Engineer: A histidine on a strand, with methionines and isoleucines nearby, marks this site on PTS sugar transporter subunit IIA from a Myxococcota bacterium.

The target: MNLRKVLKKSNICVNLSGKDKPAVLGELLDVIMAGGAVKDRDAAYRALIEREEKMSTGMELGIAIPHARTDAVSDLQVAIGVHPTGIDFNSLDGAPCRIFIMTLAPTGRAGPHIQFIAAMSGIFSDPQKRESILNAKSAGEALSVLL

The starting nanobody: QVQLVESGGGLVQAGGSLRLSCAVSGRTSGIYTMGWFRQAPGKEREFVAGINVRIGYTYVADSAKGRFTISRDNAKNSVYLQMDSLKPEDTALYYCAASNVLLFSELDEAEFYTYWGQGTQVTVSS

In silico complex, binder last:
């Protein structure tokens, strides 16, 4: 996957402020909405909530990967978020999540979704990359960590 | 490169037990999830059980719940599938698989697994 084609500063928010899972999901979706490629915000948000309720996407290492398949998008849409203090995301290890990787993908195409999450997983397997993203002061600085 | 080698398969009578092993070698630092899949002749590959290798969280498919247990031995870089109360319907080629994707909620989807073993045959006679 060519990350330079998918990730721009406009896909990144380094100062998430939501106090709970629904608020953070809304903030990340609004990052995606700014790109203009989401047909129906309410449908996209509902899909994210329903997917999250099936099984939490709070993983380990302070990372959550909220995602959904929805016809509200025609191609892969992504957002990367950093929450300065972290929130409870019902993660596998019980720790708060501070790094958020959101994807929206159309219902008929799984490949780009999987490739993007695999690329992010590879980057964040490095503890120095995790620390750098957590200390990023701007979307541009965060983008430099990822590219 | 990650290599996965299964062992422990064989012929067993219904009601019996087997323990499958998966030895993991190579660059294992980027592996988040290990899983067992199986495929009977003429059928699609199906998920059996999965484990988050770092924290040990497990999930077992409904068809195997209560009978199969997945576990890991970090010192040996190995993952195990303990299969109890075996039925003829459990007859299949069993595959070990590993994922470099940090997304445990999709552990039952074969597309999320990057590395696959060659499989070990389990045959359960009636």
């Amino acid at each position: 996957m060519n990350l330079r084609k998918v990730l721009k500063k406009s896909n990144i928010c380094v100062n998430l402020s939501g106090k709970d899972k629904p608020a953070v999901l809304g903030e990340l979706l609004d990052v995606i909405m700014a790109g203009g490629a989401v047909k129906d915000r309410d449908a996209a948000y509902r899909a994210l909530i329903e997917r999250e309720e099936k099984m939490s996407t709070g993983m380990e290492l302070g990372i959550a990967i909220p995602h959904a398949r929805t016809d509200a998008v025609s191609d892969l849409q992504v957002a990367i978020g950093v929450h300065p203090t972290g929130i409870d995301f019902n993660s596998l290890d019980g720790a708060p999540c501070r790094i958020f990787i959101m994807t929206l993908a159309p219902t008929g195409r799984a490949g780009p979704h999987i490739q993007f999450i695999a690329a992010m997983s590879g980057i964040f397997s490095d503890p120095q990359k995790r620390e750098s993203i957590l200390n990023a002061k701007s979307a541009g600085e965060a983008l430099s960590v990822l590219l | 490169q990650v290599q996965l080698v299964e062992s422990g398969g064989g012929l067993v009578q219904a009601g019996g037990s087997l323990r499958l092993s998966c030895a993991v070698s190579g660059r294992t630092s980027g592996i988040y999830t290990m899983g067992w899949f199986r495929q009977a002749p003429g059928k699609e590959r199906e998920f059996v059980a999965g484990i988050n290798v770092r924290i040990g969280y497990t999930y077992v498919a409904d068809s195997a719940k209560g009978r199969f247990t997945i576990s890991r031995d970090n010192a040996k870089n190995s993952v195990y599938l303990q299969m109890d109360s075996l039925k003829p319907e459990d007859t299949a080629l069993y595959y070990c698989a590993a994922s470099n994707v940090l997304l445990f909620s999709e552990l039952d989807e074969a597309e999320f697994y990057t590395y696959w073993g060659q499989g070990t045959q389990v045959t359960v006679s009636s």

Analyst: That is target H67; both chains are numbered sequentially, without an antibody scheme. Every structure and outcome here is computed, not measured.

Engineer: The first step mutates the binder's CDR3 with F104→R and E111→R. F104 touches target M55 and L92, and E111 touches target I114.

Analyst: Predicted affinity is far lower, with no reliable pose. Arginine probably suits these greasy contacts poorly, though either mutation could be responsible.

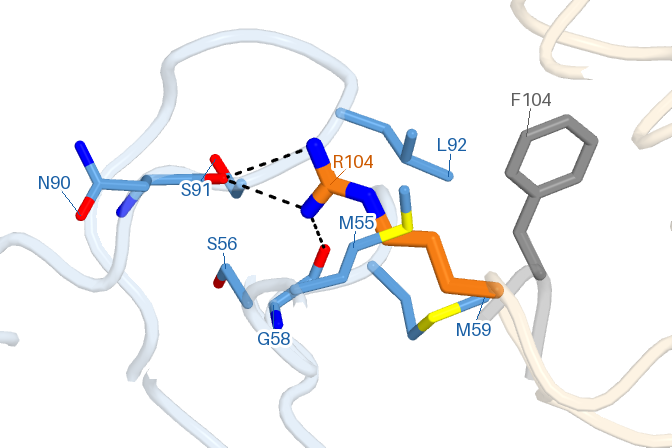
F104→R near target M55 and L92, with the old side chain gray, the new orange and target residues blue. Only one of the repeated predictions is pictured each time, with dashes for its possible hydrogen bonds; some don't hold up in repeat predictions, and the text doesn't count them.

Engineer: What about L103→G with F112→D? L103 lies against target M59, I65, H67 and I117, and F112 against target I114.

Analyst: Computed binding drops sharply, and the complex becomes uncertain. Both mutations remove nonpolar bulk, the likely cost.

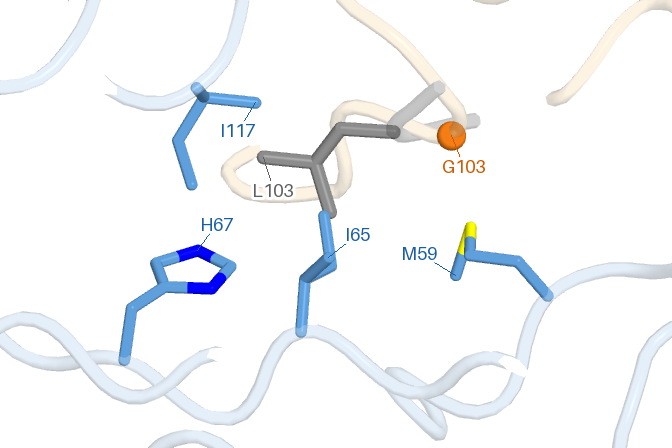
L103→G beside target M59, I65, H67 and I117.

Engineer: And S105→N? The serine hydrogen-bonds to target R51 and touches target M55.

Analyst: Predicted binding is essentially unchanged. Asparagine bonds to the backbone of target M55 and S56 and touches M55 and T57, apparently trading one polar anchor for another. Serine stays.

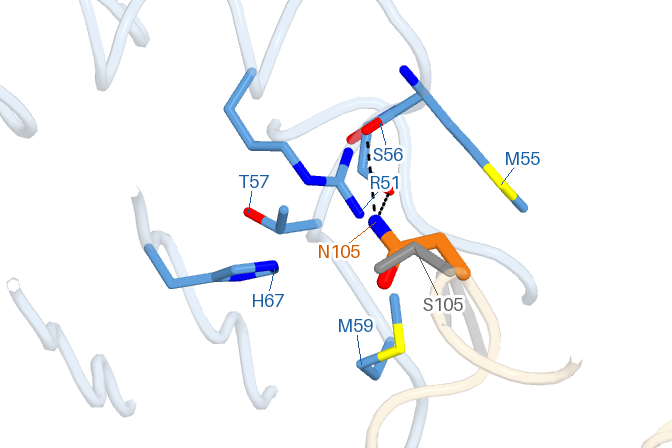
S105→N among target R51, M55, S56 and T57.

Engineer: Next, Y32→G and L102→I. In CDR1, Y32 bonds to target S121's backbone. L102 bonds to S121 through its own backbone and contacts target M59, E60, I63 and I65.

Analyst: That is a poorer predicted binder. G32 has no lasting contact, I102 sits against target S121 and S125, and binder L103 takes up the S121 bond. The loop seems to settle differently, but neither mutation is isolated.

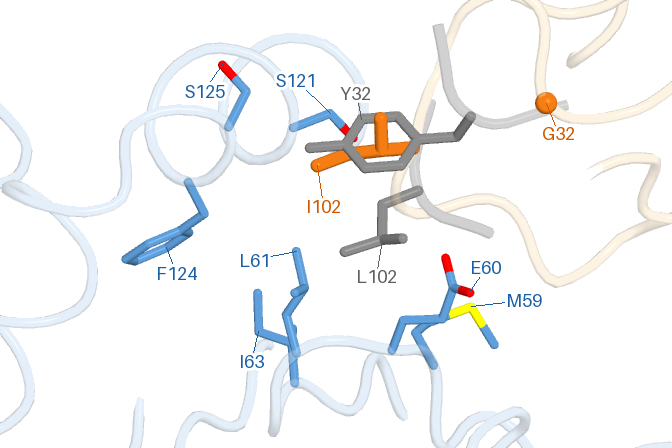
L102→I and Y32→G near target E60, S121 and S125.

Engineer: How about I55→K, L102→S and F112→T? I55, in CDR2, rests on target L92 and D93, L102 on the patch around target I63, and F112 on target I114.

Analyst: A large predicted loss, without a dependable pose. Three hydrophobic side chains turn polar, which plausibly leaves too little packing.

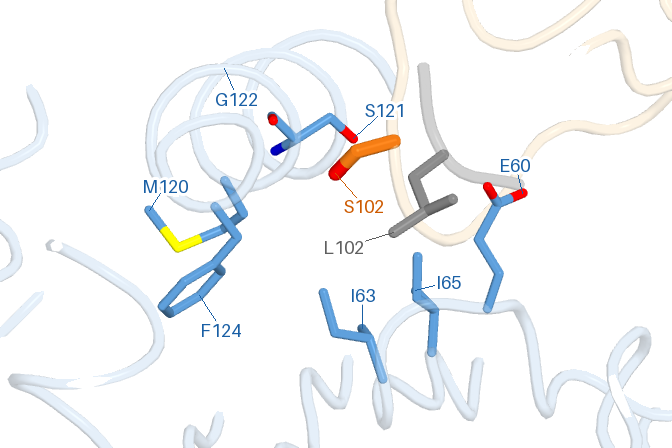
L102→S, overlaid on the earlier pose, near target I63, I65 and S121.

Engineer: Take Y32→R with E111→D, where the old residues meet target S121 and I114 respectively.

Analyst: Computed binding holds about level, so neither is kept. D111 still touches target I114. R32 forms a salt bridge with target E60 while binder R54 loses its own, so the exchange may cancel out.

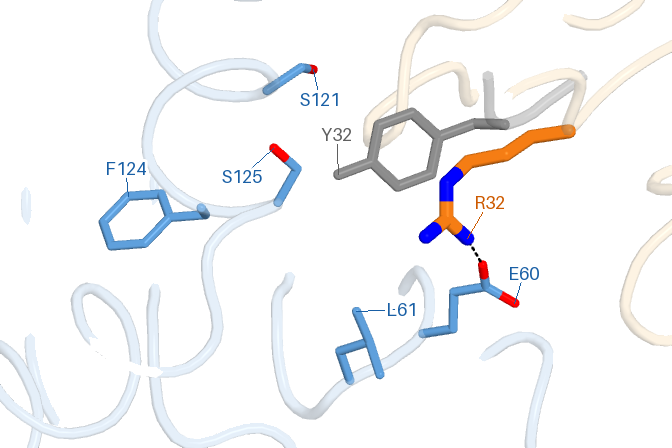
Y32→R near target E60 and S121.

Engineer: What does L103→K do alone, where leucine meets target I65, H67 and their neighbors?

Analyst: Predicted binding is greatly reduced, and no convincing pose emerges. Burying a charge against this mostly nonpolar surface is probably too costly.

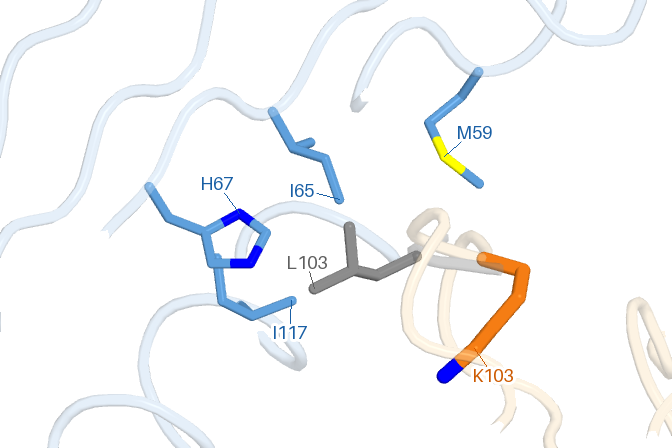
L103→K beside target M59, I65, H67 and I117.

Engineer: And F112→L alone, at the contact with target I114?

Analyst: Predicted affinity is much lower, with no trustworthy pose. Hydrophobicity seems insufficient here. The ring's size or flatness may matter, though its modest contact hardly explains such a drop.

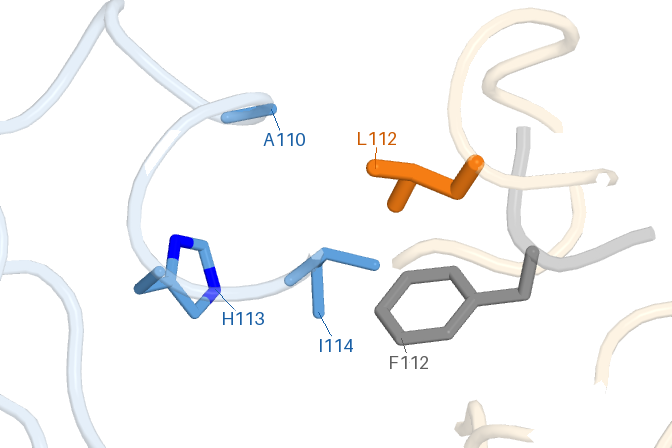
F112→L near target A110, H113 and I114.

Engineer: Now Y57→R and L102→F. CDR2's Y57 touches target L92, and L102 covers target M59, E60, I63 and I65.

Analyst: Predicted binding is about the same, and the working design stands. R57 still reaches target L92. F102 keeps the backbone bond to target S121 and most of the packing, suggesting room for another nonpolar shape.

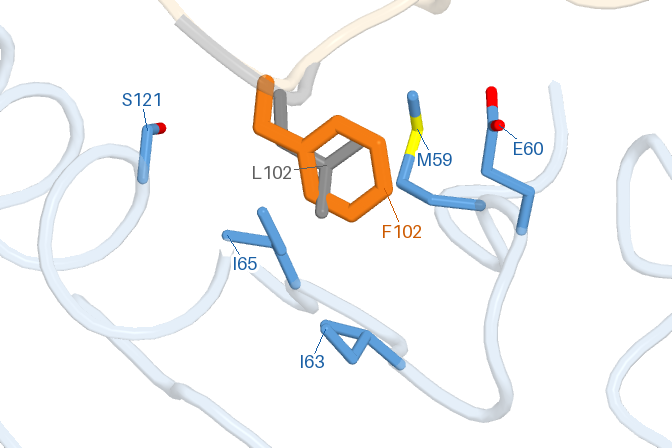
L102→F among target M59, E60, I63 and S121.

Engineer: Consider Y32→P, N100→Q and S105→E. Y32 bonds to target S121, CDR3's N100 grazes target A118 and S121, and S105 bonds to target R51.

Analyst: Computed binding goes down steeply, leaving the placement unresolved. Proline might distort CDR1, or glutamate might repel binder E106; the causes can't be separated.

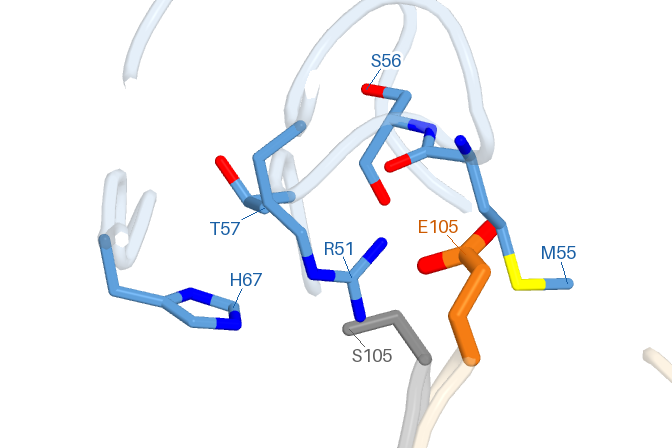
S105→E, overlaid on the earlier pose, near target R51 and M55.

Engineer: What of Y57→G, N100→L and F112→Q? The old residues touch target L92, skim target A118 and S121, and touch target I114, respectively.

Analyst: This is a much poorer predicted binder, lacking a credible pose. Losing the ring at 112 fits the earlier pattern, but the other mutations may contribute.

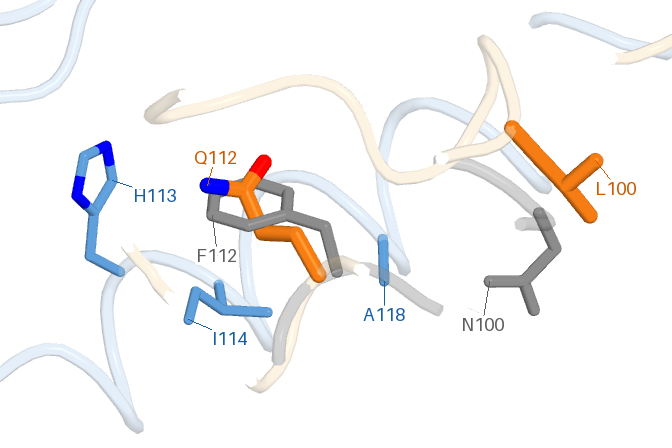
F112→Q and N100→L near target H113, I114 and A118.

Engineer: Then R54→Q with S105→Y? R54, in CDR2, pairs with target E60, and S105 with target R51.

Analyst: Predicted affinity is lower, and the pose moves. Q54 makes no persistent contact, while Y105 lies on target M55, M59 and L92. That packing apparently fails to repay the lost polar links.

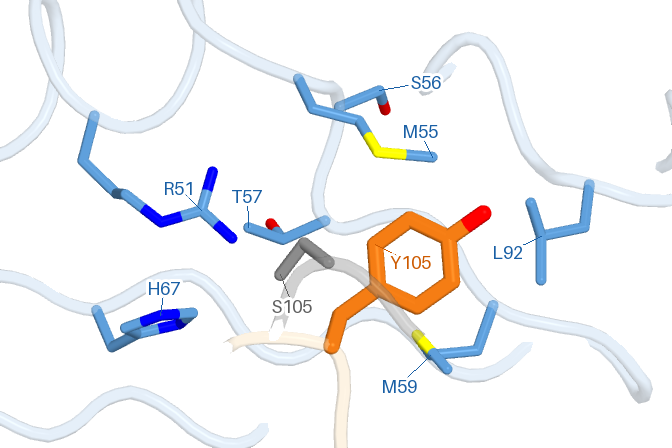
S105→Y near target R51, M55, M59 and L92.

Engineer: And L102→R with L103→H, replacing the leucines over target I63, I65 and I117?

Analyst: The predicted loss is large, with no well-defined pose. This patch probably accommodates charged and polar groups badly.

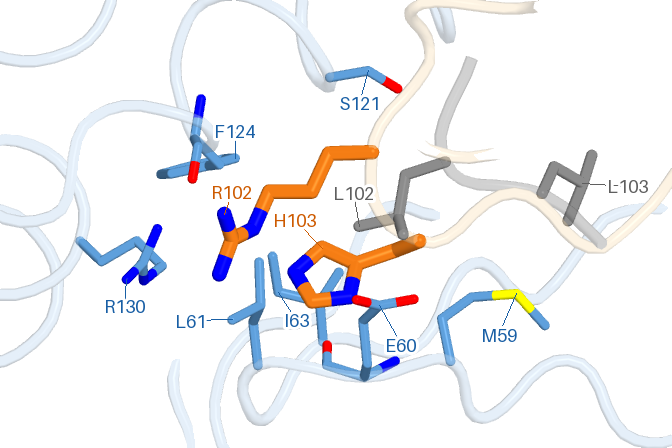
L102→R and L103→H, overlaid on the earlier pose, near target M59, E60 and I63.

Engineer: Next come L102→I and F112→Y, at the contacts around target I63 and on target I114.

Analyst: Predicted binding is improved, making this the working design. I102 keeps the backbone bond to target S121 and similar packing. Y112 retains target I114 and adds packing and a hydrogen bond with target H113. That is a plausible source of the gain, although the mutations come together.

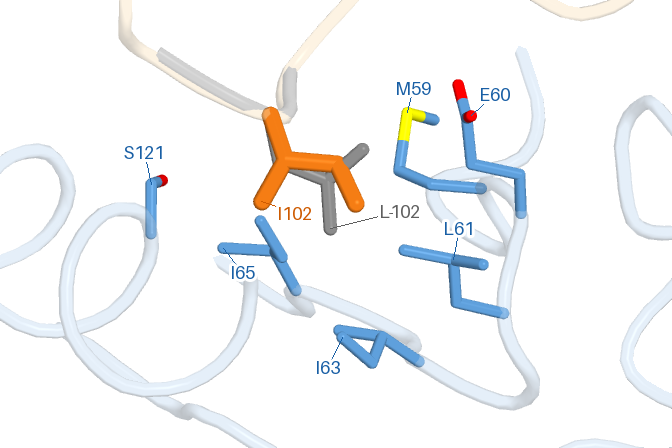
L102→I among target M59, E60, I63 and S121.

Engineer: From there, N52→S, I55→V and V101→L? CDR2's N52 bonds to target E60, I55 touches target L92 and D93, and CDR3's V101 touches target I117 and A118.

Analyst: Computed binding goes up, and all three carry forward. S52 gives up the bond and only brushes target L92, V55 adds target E60, and L101 keeps the same partners. Binder Y32 trades its target S121 bond for packing on E60. A snugger fit is possible, but no single mutation earns the credit.

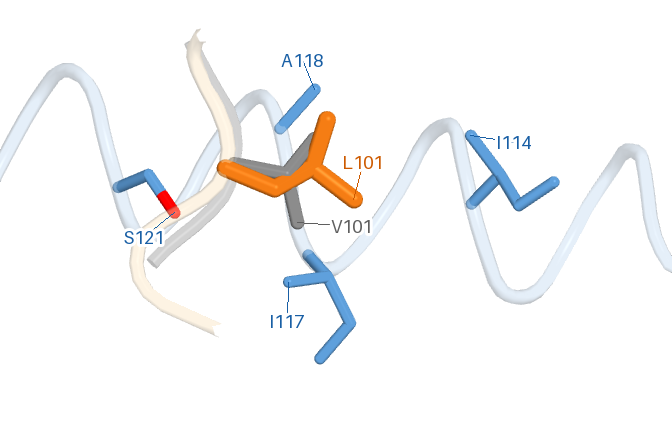
V101→L beside target I117 and A118.

Engineer: What about V55→N, I102→D and L103→T? V55 touches target E60, L92 and D93; I102 touches target E60, L61, I63 and S121; L103 touches target I65, H67 and I117.

Analyst: Predicted affinity falls a long way, and the binder shifts. N55 bonds to target E60, but D102 hardly reaches the target and T103 touches only target A118. Losing the hydrophobic center is the likely reason.

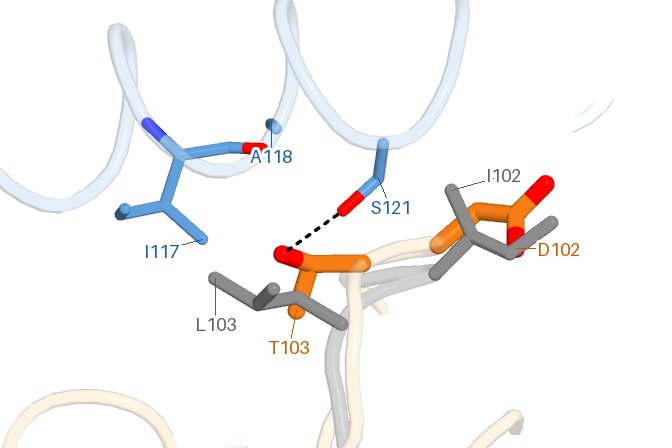
I102→D and L103→T near target I117, A118 and S121, with the old binder overlaid on the new pose.

Engineer: And L107→V, at a CDR3 position with no stable target contact?

Analyst: A predicted gain, and it is kept. V107 now touches target M55, as does binder Y59, and binder I102 reaches target F124. The shorter, branched side chain may let the loop sit closer.

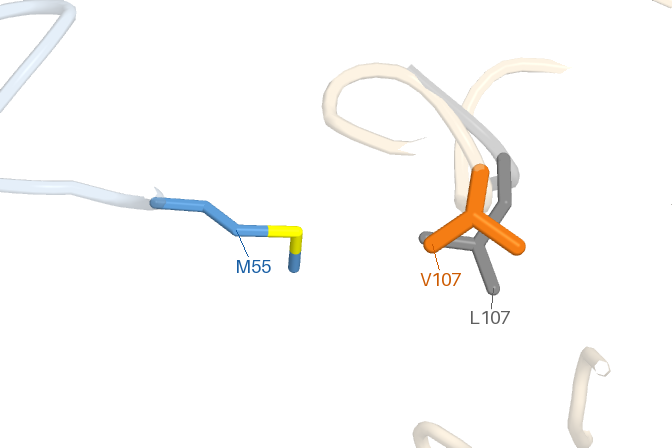
L107→V beside target M55.

Engineer: Which design comes out best overall?

Analyst: The one carrying N52→S, I55→V, V101→L, L102→I, L107→V and F112→Y. It is a far better predicted binder than the start, with a confidently modelled interface.

Its sequence: QVQLVESGGGLVQAGGSLRLSCAVSGRTSGIYTMGWFRQAPGKEREFVAGISVRVGYTYVADSAKGRFTISRDNAKNSVYLQMDSLKPEDTALYYCAASNLILFSEVDEAEYYTYWGQGTQVTVSS

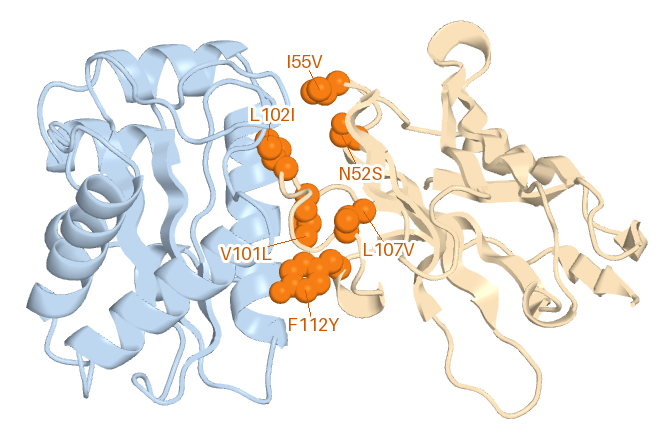
The whole complex, with the target pale blue, the binder pale orange and the mutated side chains as orange spheres.

Engineer: So what does this target want?

Analyst: The predictions favor a hydrophobic CDR3 center. Binder L101, I102 and L103 cover target I63, I65, I117, A118 and F124, with a backbone bond from I102 to target S121. Binder F104 and V107 meet target M55, while V55 and Y57 rest on target L92.

At the edges they favor a smallish polar residue at binder 105 near target R51, and an aromatic ring at binder 112, with tyrosine reaching target H113. Binder E106 links target R51 and H67, though no step tests it. Avoid charge at binder 103 and leucine at 112, each a large predicted loss alone. Polar residues at 102, arginine at 104 and other ringless residues at 112 also look unfavorable, but that evidence comes only from combined mutations.